# Side-chain swaps in a minibinder against a nucleotidyltransferase domain

The target is a nucleotidyltransferase domain-containing protein from Eubacteriales.

Target sequence: MEKIIEYIKQKYNPLSIILYGSYANGTNNLNSDFDALVISYDHEQFHDTSFVNDIQLDVFVYPASYFDGEFDCNNFIQIFDGKIIVDNEERGKTLQMKVLSYLQNRPQKQKQKWMQMSIGASRCLHE

Starting binder: QITRTEARFLLALVDAYADLRRRGASEEELRRFFSIQRSKWNHYKGDLLLPHIEDPEAREDARAFIKFANEQR

This is the structural model for those sequences.
Amino acid sequence: MEKIIEYIKQKYNPLSIILYGSYANGTNNLNSDFDALVISYDHEQFHDTSFVNDIQLDVFVYPASYFDGEFDCNNFIQIFDGKIIVDNEERGKTLQMKVLSYLQNRPQKQKQKWMQMSIGASRCLHE
Amino acid sequence: QITRTEARFLLALVDAYADLRRRGASEEELRRFFSIQRSKWNHYKGDLLLPHIEDPEAREDARAFIKFANEQR
Repeated sequence: MEKIIEYIKQKYNPLSIILYGSYANGTNNLNSDFDALVISYDHEQFHDTSFVNDIQLDVFVYPASYFDGEFDCNNFIQIFDGKIIVDNEERGKTLQMKVLSYLQNRPQKQKQKWMQMSIGASRCLHE
Repeated sequence: QITRTEARFLLALVDAYADLRRRGASEEELRRFFSIQRSKWNHYKGDLLLPHIEDPEAREDARAFIKFANEQR
């Protein structure tokens, strides 16, 4: 992982690096993609699918200015449970909080139905 | 068992796809949306959740997205 983070730092001049998927929650295996959202000081929007250190990248890069305007939160909901490993100026934290708020404000009826199906312990759904 | 937040994520993807379709999103826009979300959708095995959805409208939305996602493999 350190070599992939160094690659990202060298290539994208990141303001923020937000891991998601299996590497963020520690369930990764030898076949797992490295999933991240990178907020860059200056790099244009790009989807990096390179192999680095024998790991398939699935990294989405956005310039910070992208998030200064209006944008579709649906393209960023994957970071709802992401692990922020680099975060200058709290740009990653701000985006993650916006995504969490967006998810909480969606219509309740479908959300409640889904939660009922997934209940193993009812108290977990109150949070 | 999946967490409450993971369940919210899967439902949010289904709802987002349905919303994009209602807004007249092009096939390219729909493919772009899925390319972003593909890894987590597959990781949480979203295509196996259909039998657990009770609401008829939510089931139809999920069925449509699962079909679309399977066509992108």

All structures and binding effects here are computed predictions, not measurements.

## 1. Position 4

Swapped into the starting binder, leucine in place of Arg4 does little to predicted binding. On helix 1, arginine lies against the target's Met115, Leu125 and Glu127, while leucine reaches only Met115. The longer reach seems dispensable, and the starting design remains the parent.

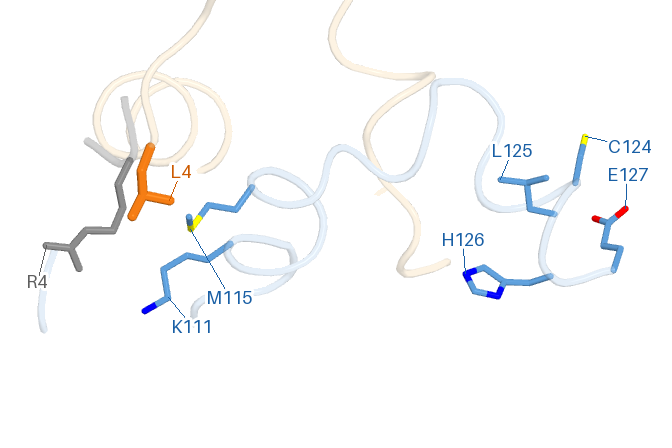
Leucine (orange) in place of Arg4 (gray), with target residues including Met115, Leu125 and Glu127 in blue. Dashes in these pictures mark polar contacts in a single prediction; the discussion ignores those that don't recur across predictions.

## 2. Positions 7 and 33

Introduced together, glycine in place of Ala7 and asparagine in place of Phe33 are a setback for predicted binding. In the parent, Ala7 meets target Trp114, and Phe33 on helix 2 covers target Asn74. The variant cannot be placed reliably. Both swaps remove nonpolar surface and glycine can loosen a helix, so either may contribute.

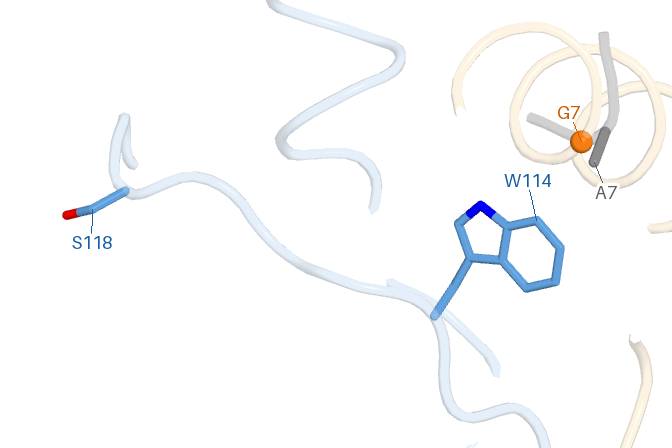
Glycine in place of Ala7, with target Trp114 and Ser118.

## 3. Positions 15 and 54

Serine in place of Asp15, with isoleucine in place of Glu54, weakens modelled binding. The parent's Asp15 forms a salt bridge with target Arg106 and a hydrogen bond to target Gln110, while its loop residue Glu54 pairs with target Lys113. The new pose is uncertain, but losing acids opposite basic residues is a plausible cost.

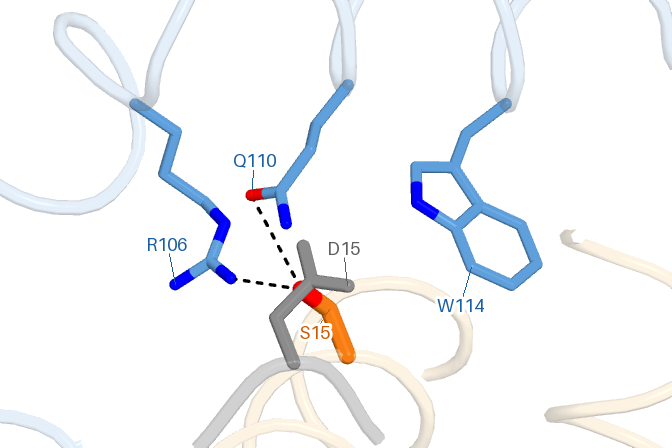
Serine in place of Asp15, with target Arg106, Gln110 and Trp114.

## 4. Positions 20 and 23

With glutamine in place of Leu20 and tyrosine in place of Arg23, the binder is predicted to grip worse. On the parent's helix 1, Leu20 has no lasting target contact and Arg23 forms a salt bridge with target Asp72. Tyrosine cannot supply that charge, though no dependable pose emerges and the swaps cannot be separated.

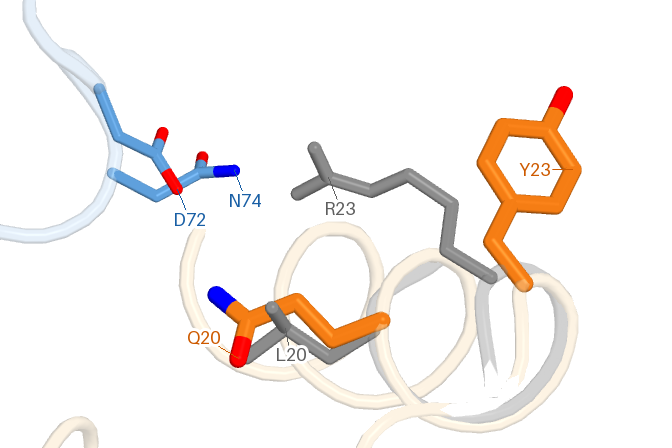
Glutamine in place of Leu20 and tyrosine in place of Arg23, overlaid on the parent's pose beside target Asp72 and Asn74.

## 5. Positions 15 and 19

Glutamine in place of both Asp15 and Asp19: a computed regression from the parent. Binder Asp19 only grazes target Asn74, whereas binder Asp15 pairs with target Arg106. Glutamine can hydrogen-bond but lacks the charge, which may matter here. The variant's placement is unresolved.

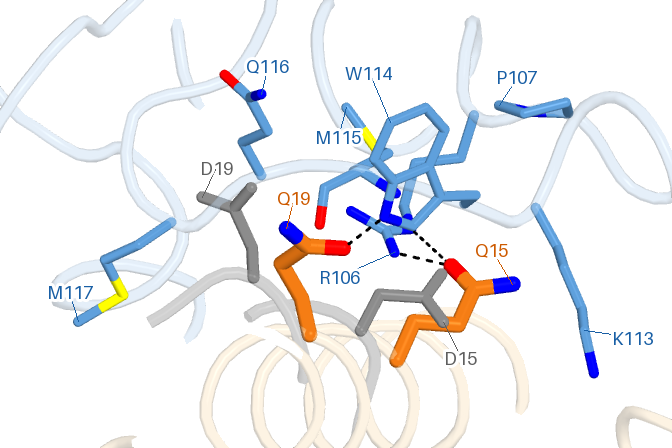
Glutamines in place of Asp15 and Asp19, with target Arg106, Lys113 and Trp114.

## 6. Position 44

Carrying aspartate in place of Tyr44, the binder is expected to bind worse than the parent. This helix 2 tyrosine hydrogen-bonds to target Asp81. Aspartate is shorter and would face a like charge, a reasonable explanation that the uncertain pose cannot confirm.

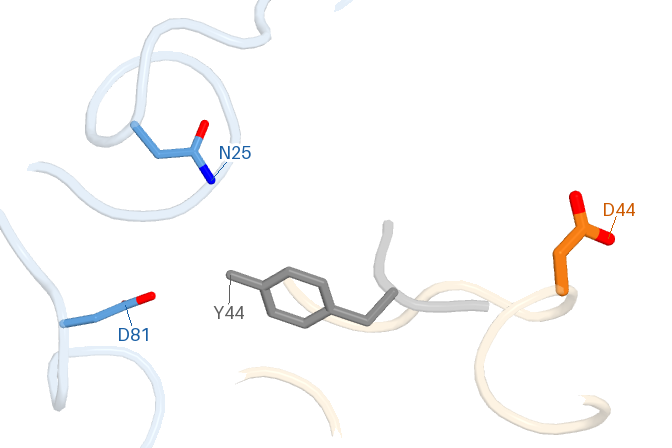
Aspartate in place of Tyr44, overlaid on the parent's pose beside target Asn25 and Asp81.

## 7. Position 6

Swapped into the parent, glycine in place of Glu6 leaves predicted binding about the same. An acid close to target Asp81 disappears, and binder Ala12 gains contact with target Ile77 and a backbone hydrogen bond to target Arg106. Glycine's flexibility in a helix may offset these gains. The swap is not kept.

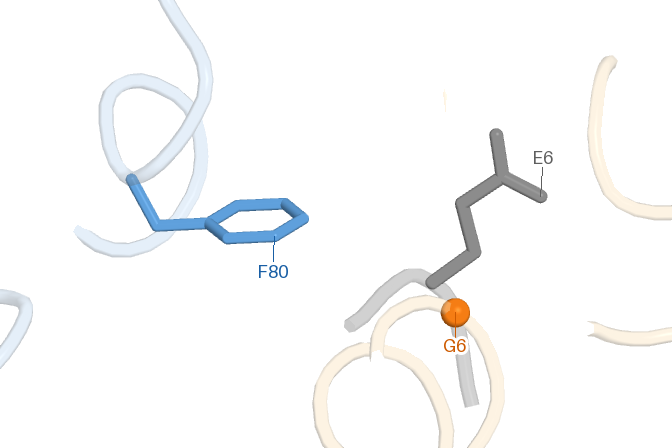
Glycine in place of Glu6, with target Phe80.

## 8. Positions 33 and 39

Introduced together, isoleucine in place of Phe33 and tyrosine in place of Ser39 set modelled binding back. The parent's Phe33 rests on target Asn74, and its Ser39 hydrogen-bonds to target Asp35. No trustworthy pose results. Losing the flat ring, crowding the serine's site, or both could be responsible.

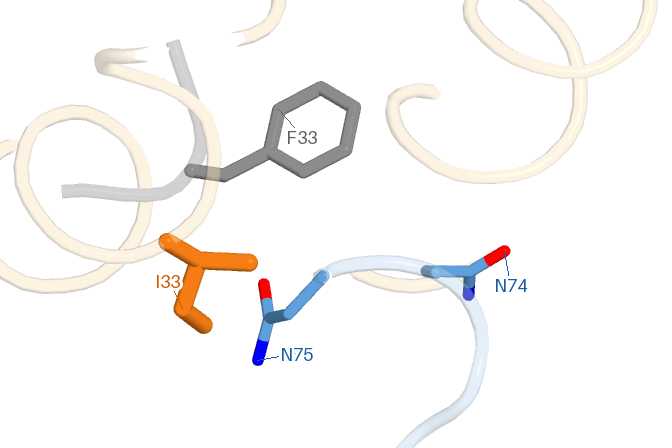
Isoleucine in place of Phe33, overlaid on the parent's pose beside target Asn74 and Asn75.

## 9. Positions 11 and 44

Glutamate in place of Leu11, with threonine in place of Tyr44, weakens predicted binding. The parent's Leu11 lies against target Trp114, a ring that probably suits a hydrocarbon better than an acid. Threonine may also fall short of the tyrosine's partner, target Asp81. The variant has no reliable placement to test either idea.

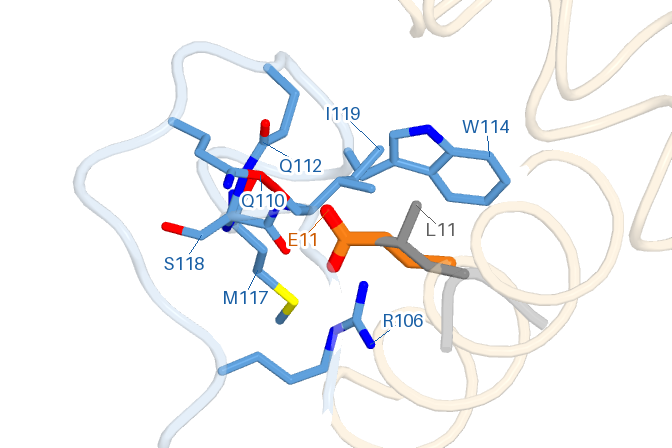
Glutamate in place of Leu11, with target Arg106, Gln110 and Trp114.

## 10. Positions 4 and 36

With proline in place of both Arg4 and Ile36, the binder is predicted to grip far better. Pro4 only brushes target Met115, giving up the arginine's wider contacts. On helix 2, Pro36 keeps the isoleucine's contact with target Phe60 but loses target Asn75. Binder Asp15 gains packing against target Arg106, while binder Arg23 loses its bridge to target Asp72.

These contacts do not explain so large a gain. Proline restricts the backbone and can suit a helix's first turn or bend it further along, so the cause may be shape. Neither swap is tested alone, and both pass into the new parent.

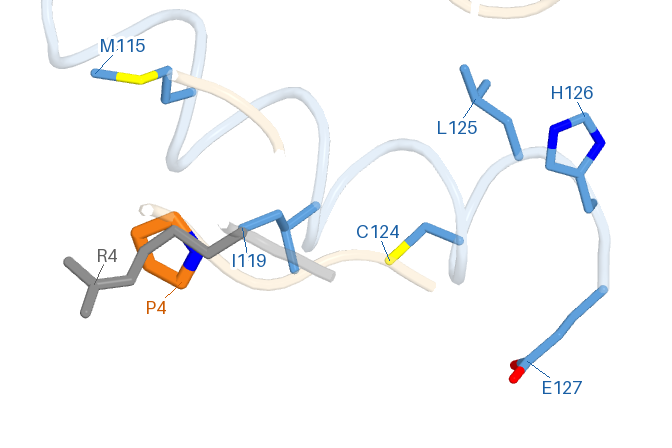
Proline in place of Arg4, with target Met115, Leu125 and Glu127.

## 11. Position 1

Arginine in place of Gln1: a computed improvement on the parent. The terminal glutamine skims target Ile119, while arginine finds no stable partner. The pose shifts, bringing binder Lys40 against target Tyr20 and Gly21. Binder Ala12 trades packing against target Arg106 for a backbone hydrogen bond, and binder Leu49 and Ile53 leave target Trp114. The benefit appears indirect, and this variant becomes the parent.

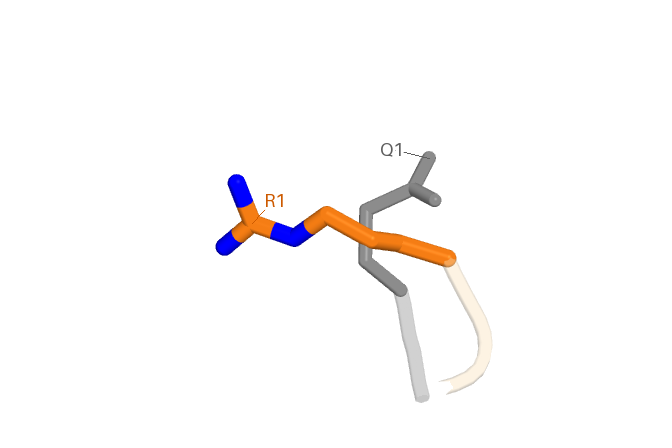
Arginine in place of Gln1, with the old binder overlaid on the new pose and no target residue near enough to draw.

## 12. Positions 5 and 7

Carrying arginine in place of both Thr5 and Ala7, the binder is expected to bind far worse than the parent. Arg5 retains the contact with target Phe80, Arg7 reaches target Trp114 where alanine no longer does, and binder Asp55 meets target Lys113. However, binder Lys40 loses target Gly21 and its hydrogen bond to the backbone of target Gln78. Added bulk on helix 1 may disturb more valuable contacts on helix 2.

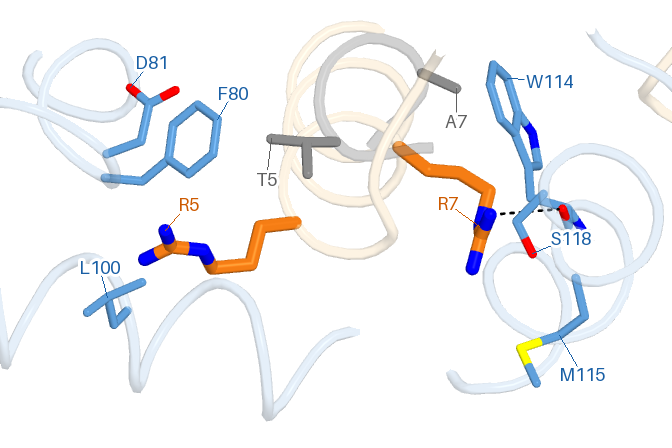
Arginines in place of Thr5 and Ala7, with target Phe80, Asp81 and Trp114.

## 13. Positions 21 and 43

Swapped into the parent, lysine in place of Arg21 and aspartate in place of His43 boost predicted binding. Neither side chain at binder position 21 steadily engages the target. On helix 2, histidine's hydrogen bond to target Thr27 gives way to aspartate's faint contact with target Ser22. The contacts leave the gain unexplained, and both swaps carry forward.

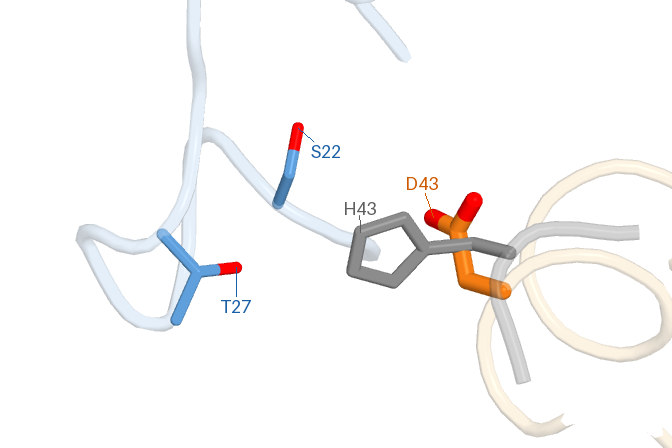
Aspartate in place of His43, with target Ser22 and Thr27.

## 14. Positions 11 and 58

Introduced together, isoleucine in place of Leu11 and arginine in place of Ala58 are roughly neutral for modelled binding. Both old residues touch target Gln110. Ile11 only grazes target Arg106, and Arg58 on helix 3 has no steady partner. Binder Asp55 and Glu57 lose their links to target Gln110 and Lys109 respectively, while binder Thr5 gains target Asp81. This region seems adaptable, but the parent stays.

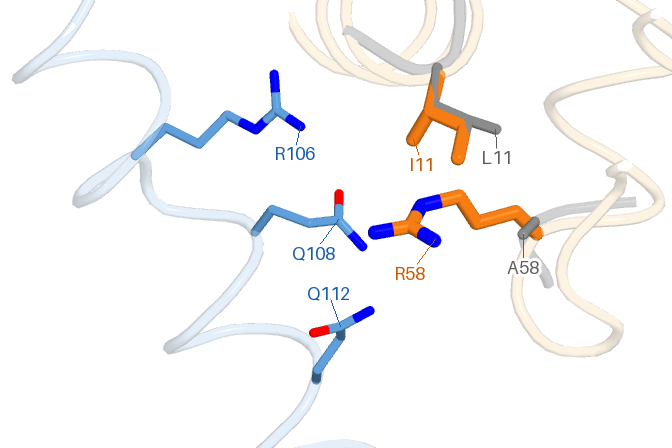
Isoleucine in place of Leu11 and arginine in place of Ala58, with the old binder overlaid on the new pose near target Arg106, Gln108 and Gln112.

## 15. Position 13

Valine in place of Leu13 leaves predicted binding essentially as is. Leucine on helix 1 sits against target Ile77, which the shorter valine scarcely reaches. Some trimming of this nonpolar contact appears tolerable, and the parent is unchanged.

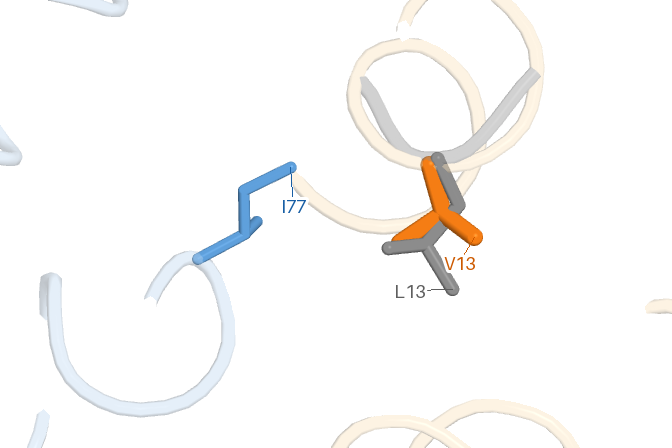
Valine in place of Leu13, with target Ile77.

## 16. Positions 20 and 52

With lysine in place of Leu20 and glutamate in place of His52, the binder is predicted to grip worse. Where leucine skims target Asp72 and Asn74, lysine forms a salt bridge with that aspartate. Yet binder Arg23, which has regained the same partner in this parent, loses it, so one bridge may merely replace another. In the loop, Glu52 gives up histidine's contact with target Trp114, and binder Asp55 loses its backbone hydrogen bond to target Gln110.

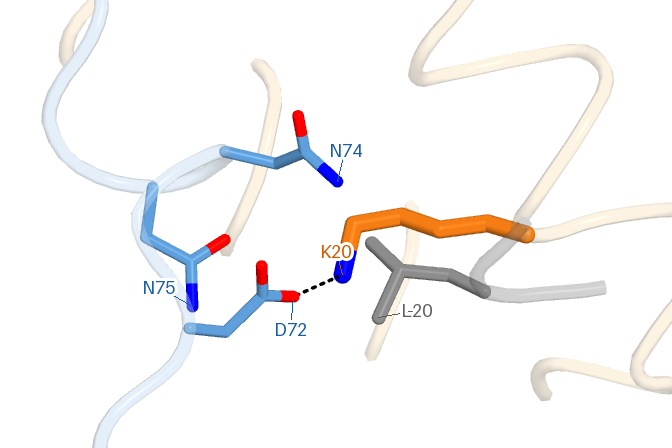
Lysine in place of Leu20, with target Asp72, Asn74 and Asn75.

## 17. Positions 12 and 33

Proline in place of Ala12 and lysine in place of Phe33: a large computed regression. The parent's Ala12 backbone hydrogen-bonds to target Arg106, and its Phe33 covers target Asn74. The variant finds no convincing pose. A mid-helix proline could distort that backbone, and lysine may substitute poorly for the ring.

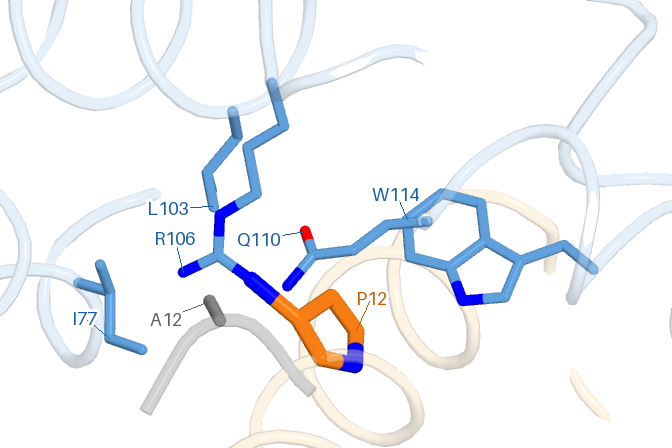
Proline in place of Ala12, with target Ile77, Leu103 and Arg106.

## 18. Positions 13 and 40

Carrying alanine in place of both Leu13 and Lys40, the binder is expected to bind far worse than the parent. The lysine lies along the target's Tyr20, Gly21 and Gln78, hydrogen-bonds to that glutamine's backbone and forms a salt bridge with target Asp81. Ala40 keeps none of this, and Ala13 hardly reaches target Ile77.

The pose shifts. The binder's Asp15 gains a bridge to target Arg106, but its Arg8 leaves target Phe80, its Arg23 leaves target Asp72, and its Ala12 loses the backbone hydrogen bond. Since valine is tolerated at position 13, the lysine is the likelier loss, though no variant isolates it.

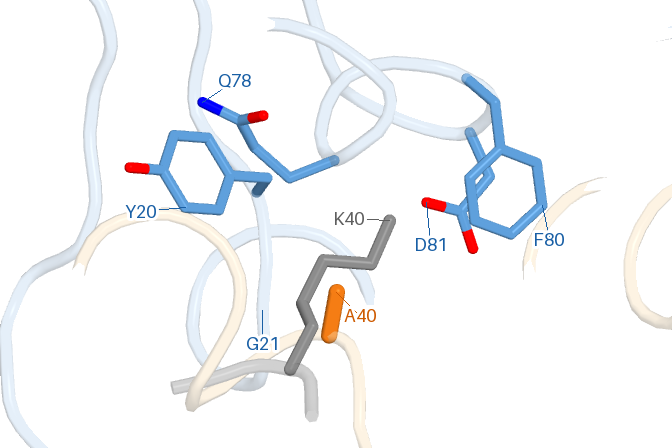
Alanine in place of Lys40, with target Tyr20, Gly21, Gln78 and Asp81.

## The resulting design

The best design is variant 13, predicted to bind far better than the start and with a confidently modelled interface. It carries Arg1, Pro4, Lys21, Pro36 and Asp43.

Final sequence: RITPTEARFLLALVDAYADLKRRGASEEELRRFFSPQRSKWNDYKGDLLLPHIEDPEAREDARAFIKFANEQR

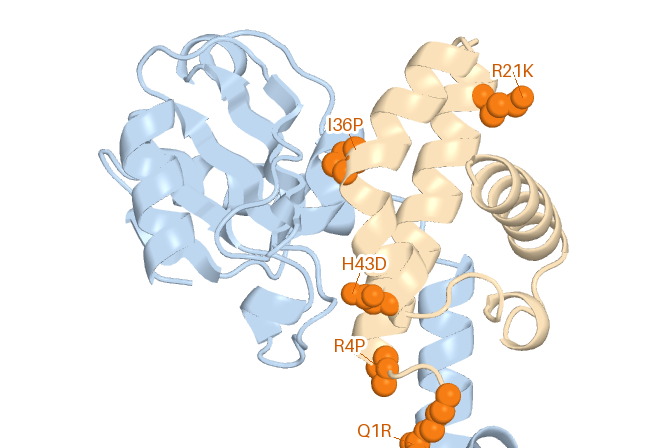
The whole final complex, with the target pale blue, the binder pale orange and side chains that differ from the start as orange spheres.

## What this target wants

On the binder's helix 2, the predictions favor a long, positive side chain at 40 for target Asp81 and the Gln78 backbone. Around it, binder Gln37 and Ser39 hydrogen-bond to target Gln78 and Asp35, and an aromatic ring at 33 covers target Asn74. On helix 1, they favor nonpolar residues at 9 and 13 against target Ile77, alanine at 12 with its backbone available to target Arg106, and a basic residue near target Asp72. Much of this rests on paired swaps or contacts alone.

The predictions also favor prolines at binder positions 4 and 36 together, arginine at 1, and Lys21 with Asp43, although most of these hardly meet the target. They disfavor aspartate at 44, arginines at both 5 and 7, and combinations that remove Lys40, Phe33 or, in the starting design, the charge of Asp15. A new contact is no guarantee of better predicted binding, especially when it displaces an existing one.